# How a nanobody meets the arginine-lined helices of Protein C10

The most distinctive residue of this site is an arginine, standing on a helix among hydrophobic neighbors. A binder can offer it an acid, or pack against the long aliphatic part of its side chain. The target is Protein C10 from Neoptera, shown as a sequence that may be one domain of the protein. The binder is a nanobody, and residues are numbered sequentially along each chain.

Target: MTGLPIFTPEIAKAVLTDILTALNTPENTQKLTEAKENSGNEMLKMMQFVFPIVVQIEMDVIKNYGFSESREGTVQFVKLLRTLEREDPEVAQLHSQVRSYFLPPVLNSHINCSTEASL

Starting nanobody: EVQLVESGGGLVEAGGSLRLSCVASGLEVDDYNMAWFRQVPGQEREFVSHIWSLIDFTYYADSVKGRFTISRDNAKNAMYLQMNELKPDDTAVYYCAANEDLTKNLDSEENVEFWGQGTQVTVSS

Predicted structure:
Amino acid sequence: MTGLPIFTPEIAKAVLTDILTALNTPENTQKLTEAKENSGNEMLKMMQFVFPIVVQIEMDVIKNYGFSESREGTVQFVKLLRTLEREDPEVAQLHSQVRSYFLPPVLNSHINCSTEASL
Amino acid sequence: EVQLVESGGGLVEAGGSLRLSCVASGLEVDDYNMAWFRQVPGQEREFVSHIWSLIDFTYYADSVKGRFTISRDNAKNAMYLQMNELKPDDTAVYYCAANEDLTKNLDSEENVEFWGQGTQVTVSS
């Protein structure tokens, strides 16, 4: 029984590139800029206003790769991606670019894999 | 049926440590936004810490930052709160919280869909 697509580093890079392309459209850039401005410098407001826009774009893209357009499909995508980025630096780099839309550079840098989890 | 069961509370001297556990059934902890709240009797529940489902990101209330660490163990289907350098002001009932809406933060109790029963933490001076 196969519920999930085969998810290789090559497919992950294609999906992440499609997500980044979607994030960079004039329409989405305008939405994200407005959401970021409305968030100010507050991390929780970034997660409240900007993150949902990014998640919706991810859902719209990953459905074209066999993931359901749902919470479950999105979680499955991210779980597979986390496994691949441990083994493929390009996947990790592209995923970091997606996260930069809602995480500040300090929290998204190499030295900041999470506020408390990295050394 | 979703159930969140906290454990690990107890009596500890100031400066000590405790590790709280929240074991889930009816949901997978990796699939949900999850948080810890705490409550002193007669007061509203206070946000403590948040861990998001889709990203490796954690957030802490200022009062606990640097002393508390939130984490997950997907194999045991559990979330944890490691509490170090405990103070009498940390005395409260601690609650595990979750929601399935990946776009809503759990820094507000109004967004919580599932609560645990709570576990008492008492820090003596």

That arginine is Arg71. Nearby on the target's helices lie Lys79 and Arg82, also basic, and a greasy surface that includes Leu44, Met47, Phe51, Val55 and Val75. In the starting nanobody, CDR1 and CDR3 supplied acids to the basic residues, while CDR2 placed Trp52, Leu54 and Ile55 on the greasy surface. Structures and binding effects here are all computed, not measured, and any of them may be mistaken. Whether any of these designs truly binds is unknown.

## CDR2 over Phe51 and Arg82

The first variant, Y32R/D56W, was predicted to be neutral, and the starting design remained the incumbent. The binder's Tyr32 in CDR1 had packed on Arg71; Arg32 instead brought like charge close to it. In CDR2, Asp56 gave up a salt bridge with Arg82, and Trp56 packed on the target's Glu116 and Leu119. New packing may have offset the lost charge pairing.

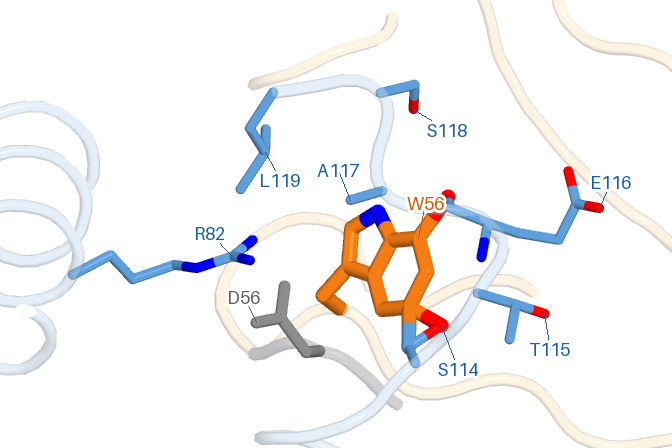
Close-up of D56W near the target's Arg82, Glu116 and Leu119, with the old side chain gray, the new one orange and the target's residues blue. These views use one predicted model apiece and draw its polar contacts as dashes; the discussion ignores those that don't recur across predictions.

The next variant, I55E/L102Q/D107I, was less likely to bind than the incumbent, by the model, and was dropped. Ile55 had packed on Met47, Phe51 and Phe102, Leu102 on Arg71, and Asp107 on Leu44. The model did not settle on a placement for the variant, so its new contacts cannot be read. A charged glutamate was probably a poor match for the hydrophobic surroundings of residue 55.

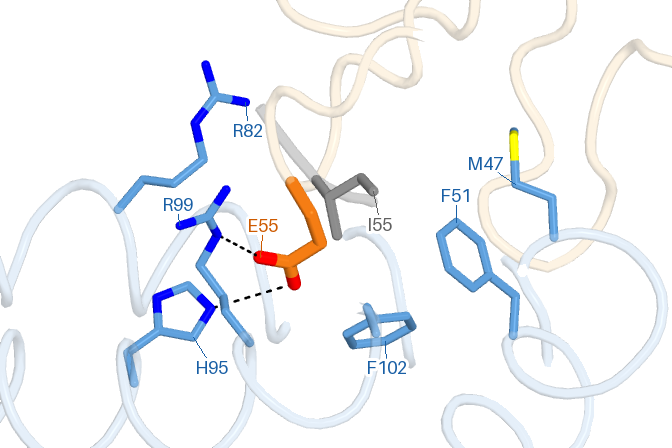
Close-up of I55E with the target's Met47, Phe51 and Phe102.

L54I/Y59W/L102R was expected to reduce affinity strongly, so the incumbent stood. Leu54 had packed on Phe51, Val55, Thr74, Val75 and Val78, and its backbone had hydrogen-bonded to Arg82. Tyr59 had packed on Leu44, and Leu102 on Arg71. No reliable pose emerged for the variant. Arg102 would probably have put like charge near Arg71, though the replacements were not separated.

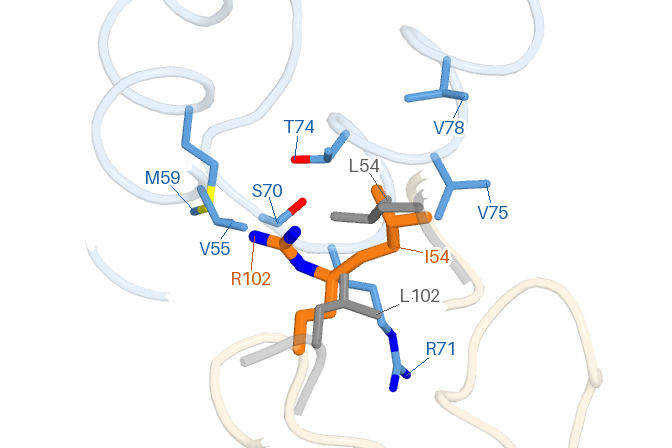
Close-up of L54I and L102R with the target's Arg71, Val75 and Val78.

## CDR1 beside Lys79

D30V/Y59Q was computed to be highly unfavorable and was not carried forward. Asp30, in CDR1, had formed a salt bridge with Lys79, while Tyr59, in CDR2, had packed on Leu44. The variant's own placement was too uncertain to interpret. Valine cannot replace an acid's charge, which is a likely part of the loss.

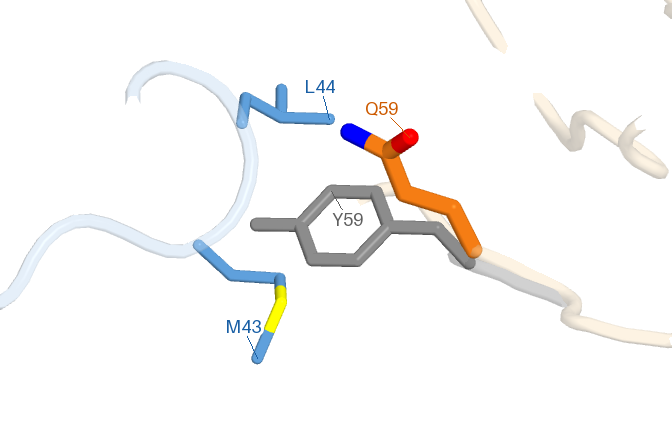
Close-up of Y59Q laid onto the earlier design's pose, with the target's Met43 and Leu44.

D31F/D56H was predicted to be deleterious, and the incumbent again held. Asp31 had packed on Val75 and paired with Lys79. Phe31 packed on Val75, Val78, Lys79 and Arg82, with a backbone hydrogen bond to Arg71. His56 kept no steady contact in place of the Asp56–Arg82 salt bridge. The pose shifted, Asp30 lost Lys79, and Leu54 lost Val55 and Val75. The added aromatic packing perhaps did not repay the lost acids.

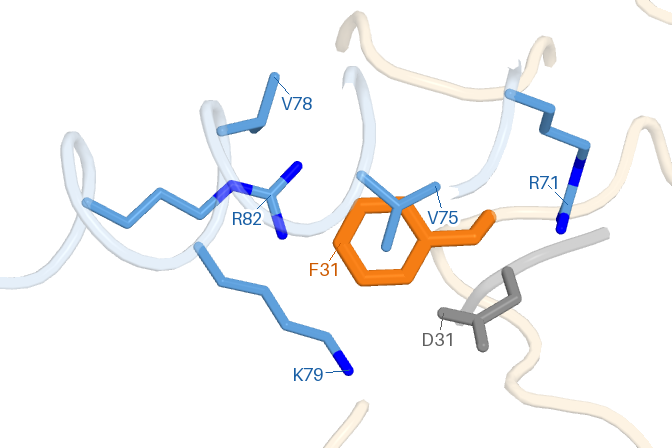
Close-up of D31F with the target's Arg71, Val75, Lys79 and Arg82.

## CDR3 between Arg71 and Met47

E100L/N105V was expected to enhance affinity and became the new incumbent. Glu100 had formed a salt bridge with Arg71; Leu100 packed on that arginine instead. The side chain of Asn105 had hydrogen-bonded to the backbone of Leu44 and packed on Met47, whereas Val105 packed on Met47 and Gln48. Asp31 also gained a salt bridge with Arg82, though Asp30 lost its own with Lys79. Valine probably suited the greasy side of Met47, but the two replacements cannot be credited separately.

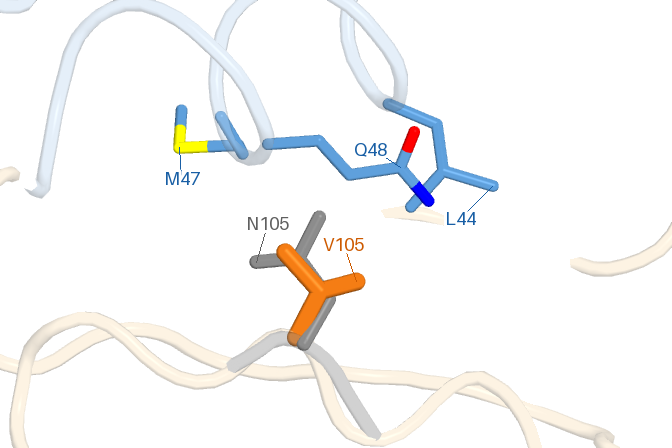
Close-up of N105V with the target's Leu44, Met47 and Gln48.

On that background, L102I/T103D/V105E was much less likely to bind, by the model, and was discarded. In the incumbent, Leu102 packed on Val75, Thr103 on Pro52 and Val55, and Val105 on Met47 and Gln48. The variant had no dependable pose to compare. Its two new acids probably fitted these largely nonpolar contacts poorly.

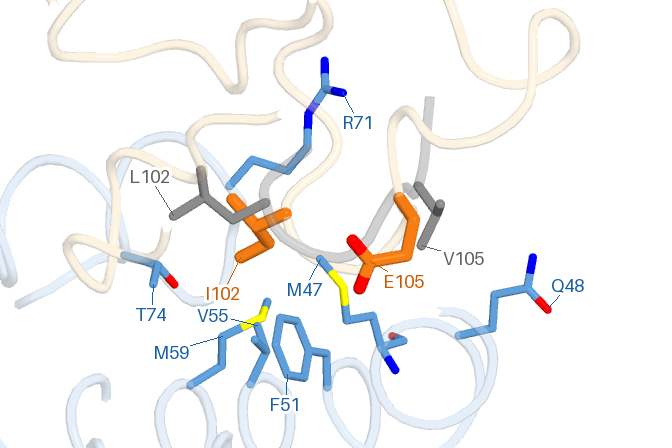
Close-up of L102I and V105E with the target's Met47, Gln48, Val55 and Arg71.

N99G/D107N was predicted to be strongly deleterious, leaving the incumbent unchanged. Asn99 had made only marginal contact with Arg71, and Gly99 made none that was steady. Asp107 had hydrogen-bonded to Gln48; Asn107 packed on Leu44. The pose moved, costing Asp31 its salt bridge with Arg82, Tyr32 its packing on Val75 and Leu54 its packing on Phe51. That lost charge pairing may have contributed, but these small local changes do not explain so large a drop.

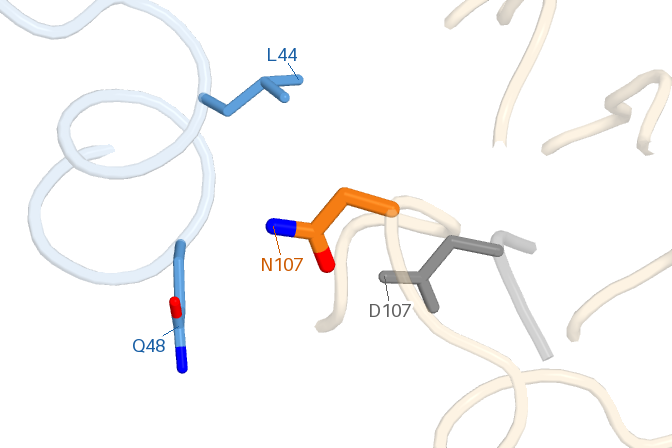
Close-up of D107N with the target's Leu44 and Gln48.

## CDR1 across Val75 and Arg82

D31T/Y32T was computed to be favorable and replaced the incumbent. Asp31 had packed on Val75 and paired with Lys79 and Arg82. Thr31 kept Val75 and made a backbone hydrogen bond to Arg71, while Thr32 exchanged Tyr32's packing on Val75 for a slight contact with Arg71. As the pose shifted, Asp30 formed a salt bridge with Arg82, and Leu54 regained both Val75 and its backbone hydrogen bond to Arg82, but lost Phe51 and Phe102. Asp30 may thus have taken over the charge pairing that Asp31 gave up.

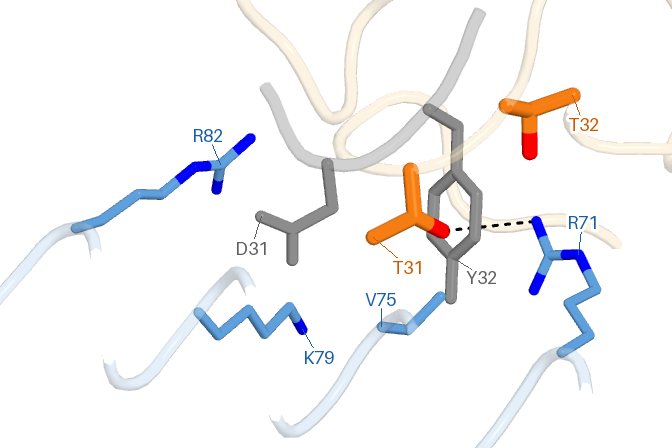
Close-up of D31T and Y32T with the target's Arg71, Val75, Lys79 and Arg82.

## CDR2 at Met43 and Leu103

F57L/L100G/S108R was more likely to bind, by the model, and was carried forward as the new incumbent. Phe57 had packed on Met43, Met47, Leu103 and Cys113; Leu57 kept all but Cys113. Position 100 kept its backbone hydrogen bond to Arg71 without a side chain, and residue 108 had no steady target contact before or after. Trp52 gained Met43 and Asp107 gained Leu44, while Asp30 and Ser53 lost backbone hydrogen bonds to Arg82. Leucine evidently still offered a suitable nonpolar surface, but the contacts do not show which replacement helped.

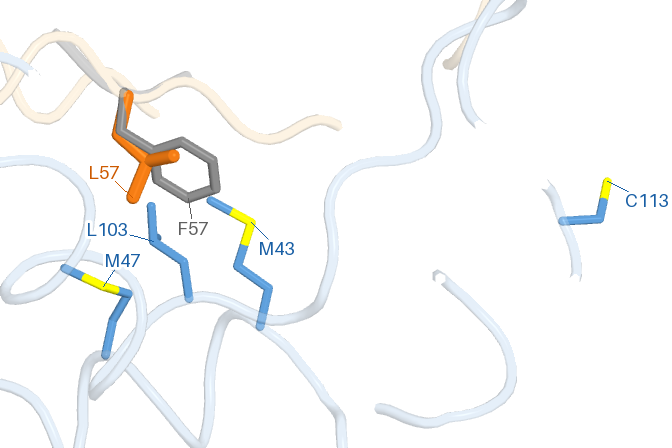
Close-up of F57L with the target's Met43, Met47, Leu103 and Cys113.

L57D/Y59I was expected to reduce affinity sharply, and the incumbent was retained. Asp57 kept only a faint contact with Leu103, where Leu57 had packed on Met43, Met47 and Leu103. Ile59 packed on Met43 and Met47 rather than Met43 and Leu44. The pose shifted and Asp30 lost its salt bridge with Arg82, despite a new hydrogen bond from Thr32 to Arg71. A charged residue 57 among nonpolar side chains was probably costly.

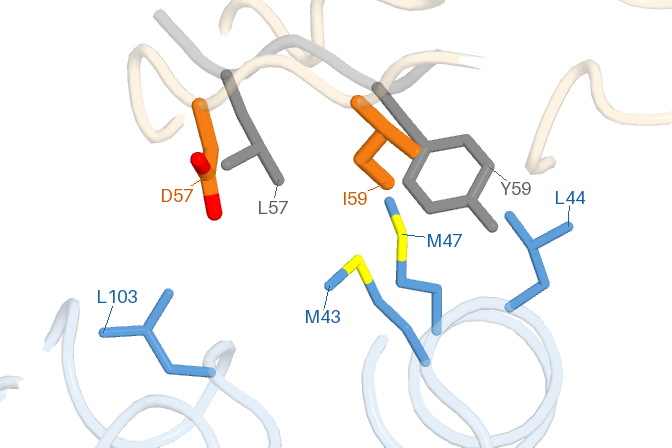
Close-up of L57D and Y59I with the target's Met43, Leu44, Met47 and Leu103.

W52F/L102M was computed to be highly unfavorable and went no further. Phe52 kept Leu44 and Met47 but lost Trp52's contact with Met43. Met102 kept Arg71 and Thr74 while trading Val75 for Val55. Thr31 lost its backbone hydrogen bond to Arg71, although Asp56 gained a salt bridge with Arg82. The smaller aromatic ring may have covered less of the surface, but the retained contacts leave the size of the loss only partly explained.

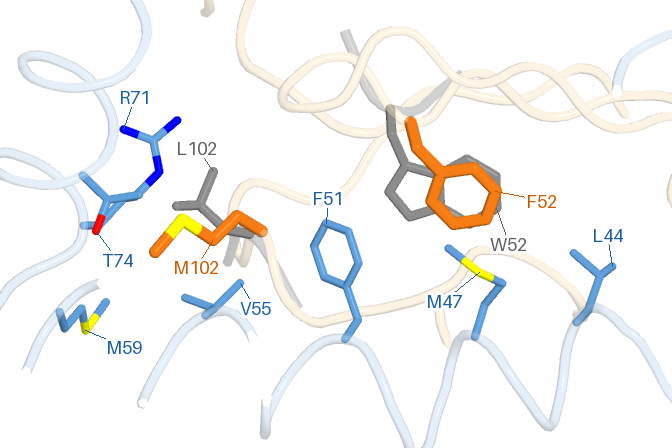
Close-up of W52F and L102M with the target's Leu44, Met47, Arg71 and Thr74.

## Asp30 among the basic residues

D30Y/G100Q/L102M was predicted to be strongly deleterious, so the incumbent stayed. Asp30 had paired with Arg82; Tyr30 packed on Lys79 and Arg82 and hydrogen-bonded to the latter. Gln100 lost the backbone hydrogen bond to Arg71, and Met102 kept Arg71 but not Thr74 or Val75. In the shifted pose, Asp56 formed a salt bridge with Arg82. Tyrosine's hydrogen bond probably could not match the charge pairing of an acid at residue 30.

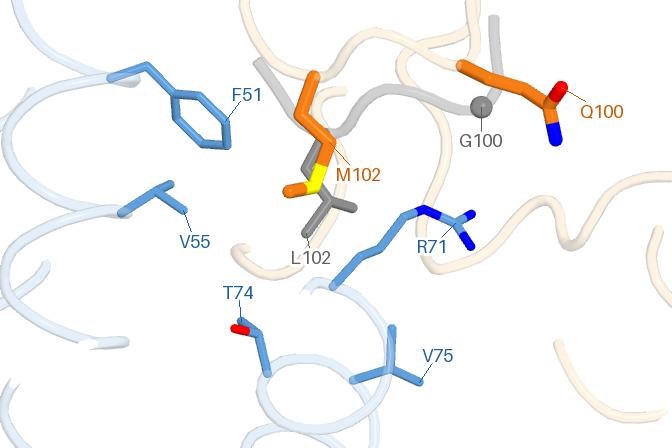
Close-up of G100Q and L102M with the target's Arg71, Thr74 and Val75.

D30W/L54E/T103N was much less likely to bind, by the model, and the incumbent survived. The incumbent's Asp30 paired with Arg82, Leu54 packed on Val75 and Val78, and Thr103 packed on Phe51, Pro52 and Val55. The new arrangement could not be placed with confidence. Losing the acid at 30 while putting one among valines at 54 was a plausible double penalty.

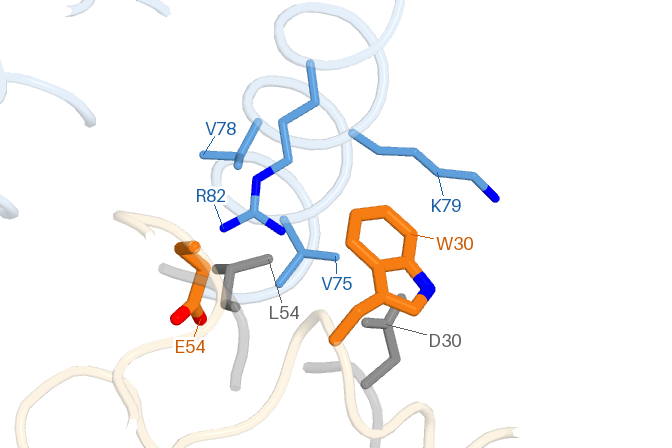
Close-up of D30W and L54E with the target's Val75, Val78, Lys79 and Arg82.

## From Glu28 to Tyr59

E28D/L57I/Y59L was expected to reduce affinity, and it was set aside. Glu28, in CDR1, had formed a salt bridge with Lys79; the shorter Asp28 made only slight contact. Ile57 kept Leu103 but lost Met43 and Met47, while Leu59 retained Tyr59's packing on Met43 and Leu44. Aspartate's shorter side chain may explain the lost pairing at 28.

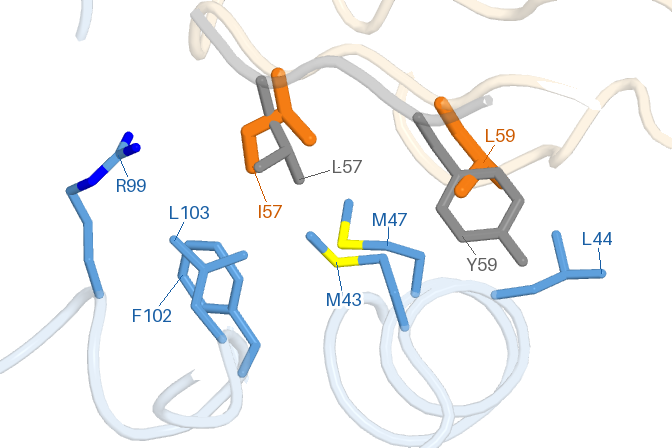
Close-up of L57I and Y59L with the target's Met43, Leu44, Met47 and Leu103.

D30L/I55F/Y59F was computed to be highly unfavorable, so nothing was carried forward. Leu30 packed on Lys79 but lost the salt bridge with Arg82. Phe55 kept Phe51 but lost Phe102 and the backbone hydrogen bond to Arg99. Phe59 held Met43 and Leu44 and added Met47, yet Leu57 lost Met43 and Leu103. Removing the acid at 30 was again a likely cost, even with Asp56 newly paired to Arg82.

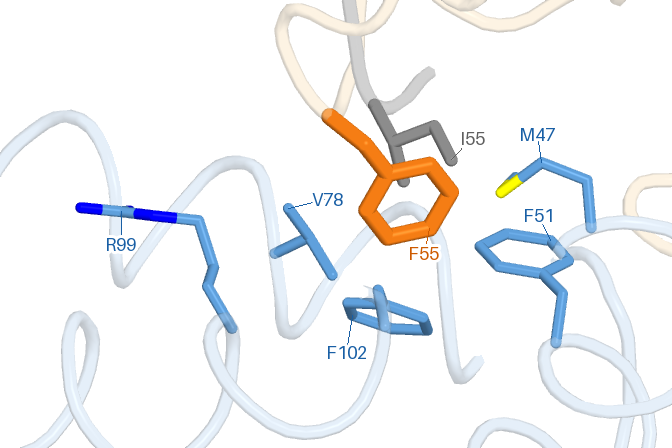
Close-up of I55F with the target's Met47, Phe51, Arg99 and Phe102.

L54A/Y59F was predicted to be strongly deleterious and did not displace the incumbent. Ala54 had only slight contacts with Thr74 and Val78, in place of Leu54's packing on Val75 and Val78 and its backbone hydrogen bond to Arg82. Phe59 exchanged Leu44 for Met47. The pose shifted, and Asp30 lost Arg82 while Asp56 gained it. Alanine was probably too small to fill leucine's place.

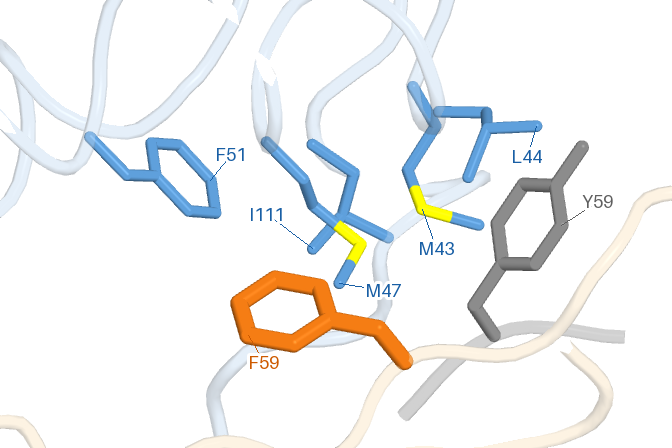
Close-up of Y59F with the target's Met43, Leu44 and Met47.

S53G/L54V was less likely to bind, by the model, leaving the incumbent in place. Gly53 gained a backbone hydrogen bond to Arg82, where Ser53 had made slight contact. Val54 kept Val78 but lost Val75 and the backbone hydrogen bond to Arg82. Thr32 gained a hydrogen bond to Arg71, while Ile55 lost its backbone bond to Arg99. Valine's smaller side chain may have covered less of the valine surface.

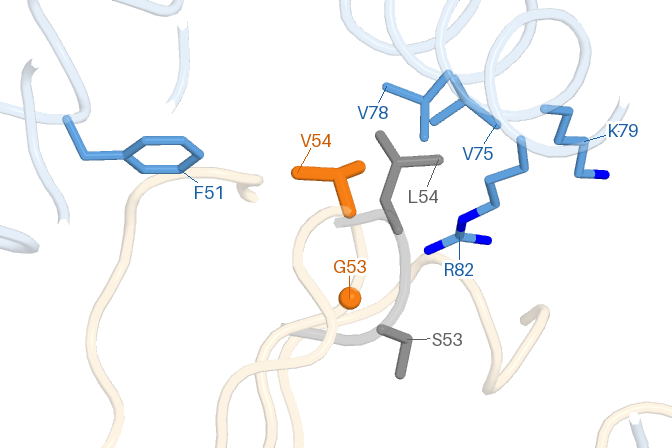
Close-up of S53G and L54V with the target's Val75, Val78 and Arg82.

## The final interface

The overall best was the variant that introduced F57L/L100G/S108R. Relative to the start it carried D31T/Y32T/F57L/E100G/N105V/S108R, and it was expected to bind far better.

Final nanobody: EVQLVESGGGLVEAGGSLRLSCVASGLEVDTTNMAWFRQVPGQEREFVSHIWSLIDLTYYADSVKGRFTISRDNAKNAMYLQMNELKPDDTAVYYCAANGDLTKVLDREENVEFWGQGTQVTVSS

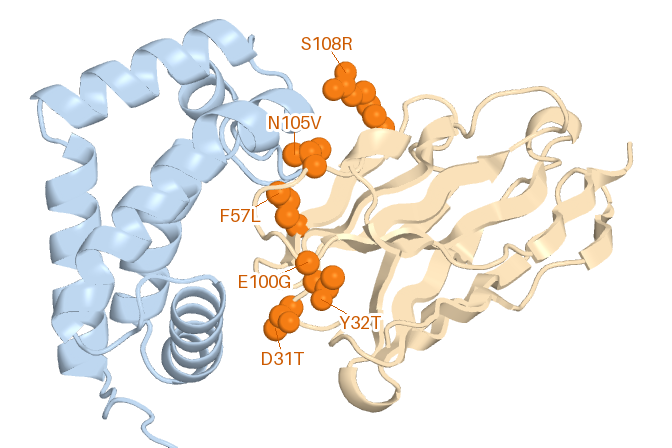
The whole final complex, with the target pale blue, the binder pale orange and the side chains that differ from the start shown as orange spheres.

## What this target wants from a binder

The predictions favor an acid at binder residue 30, facing Lys79 and Arg82. Valine, tyrosine, tryptophan and leucine there all came with large predicted losses, though always alongside other replacements. Glu28 offers a second acid for Lys79. Not every acid is needed: threonine at 31 and glycine at 100 both belong to the best design, each with a backbone hydrogen bond to Arg71.

CDR2 supplies the greasy core. The predictions favor Trp52 on Met43, Leu44 and Met47, Leu54 on Val75 and Val78, Ile55 on Phe51 and Phe102, and Leu57 on Met43, Met47 and Leu103. Tyr59, on Met43 and Leu44, was not improved upon by any variant that changed it, even when much of its packing survived. In CDR3, Leu102 covers Arg71, Thr74 and Val75, Thr103 meets Phe51, Pro52 and Val55, and Val105 suits Met47 and Gln48.

What the predictions advise against is charge in the greasy core, as with acids at 54, 55, 57, 103 or 105, and trimming or reshaping Leu54. Since every variant combined replacements, these lessons rest on patterns across variants rather than on isolated effects.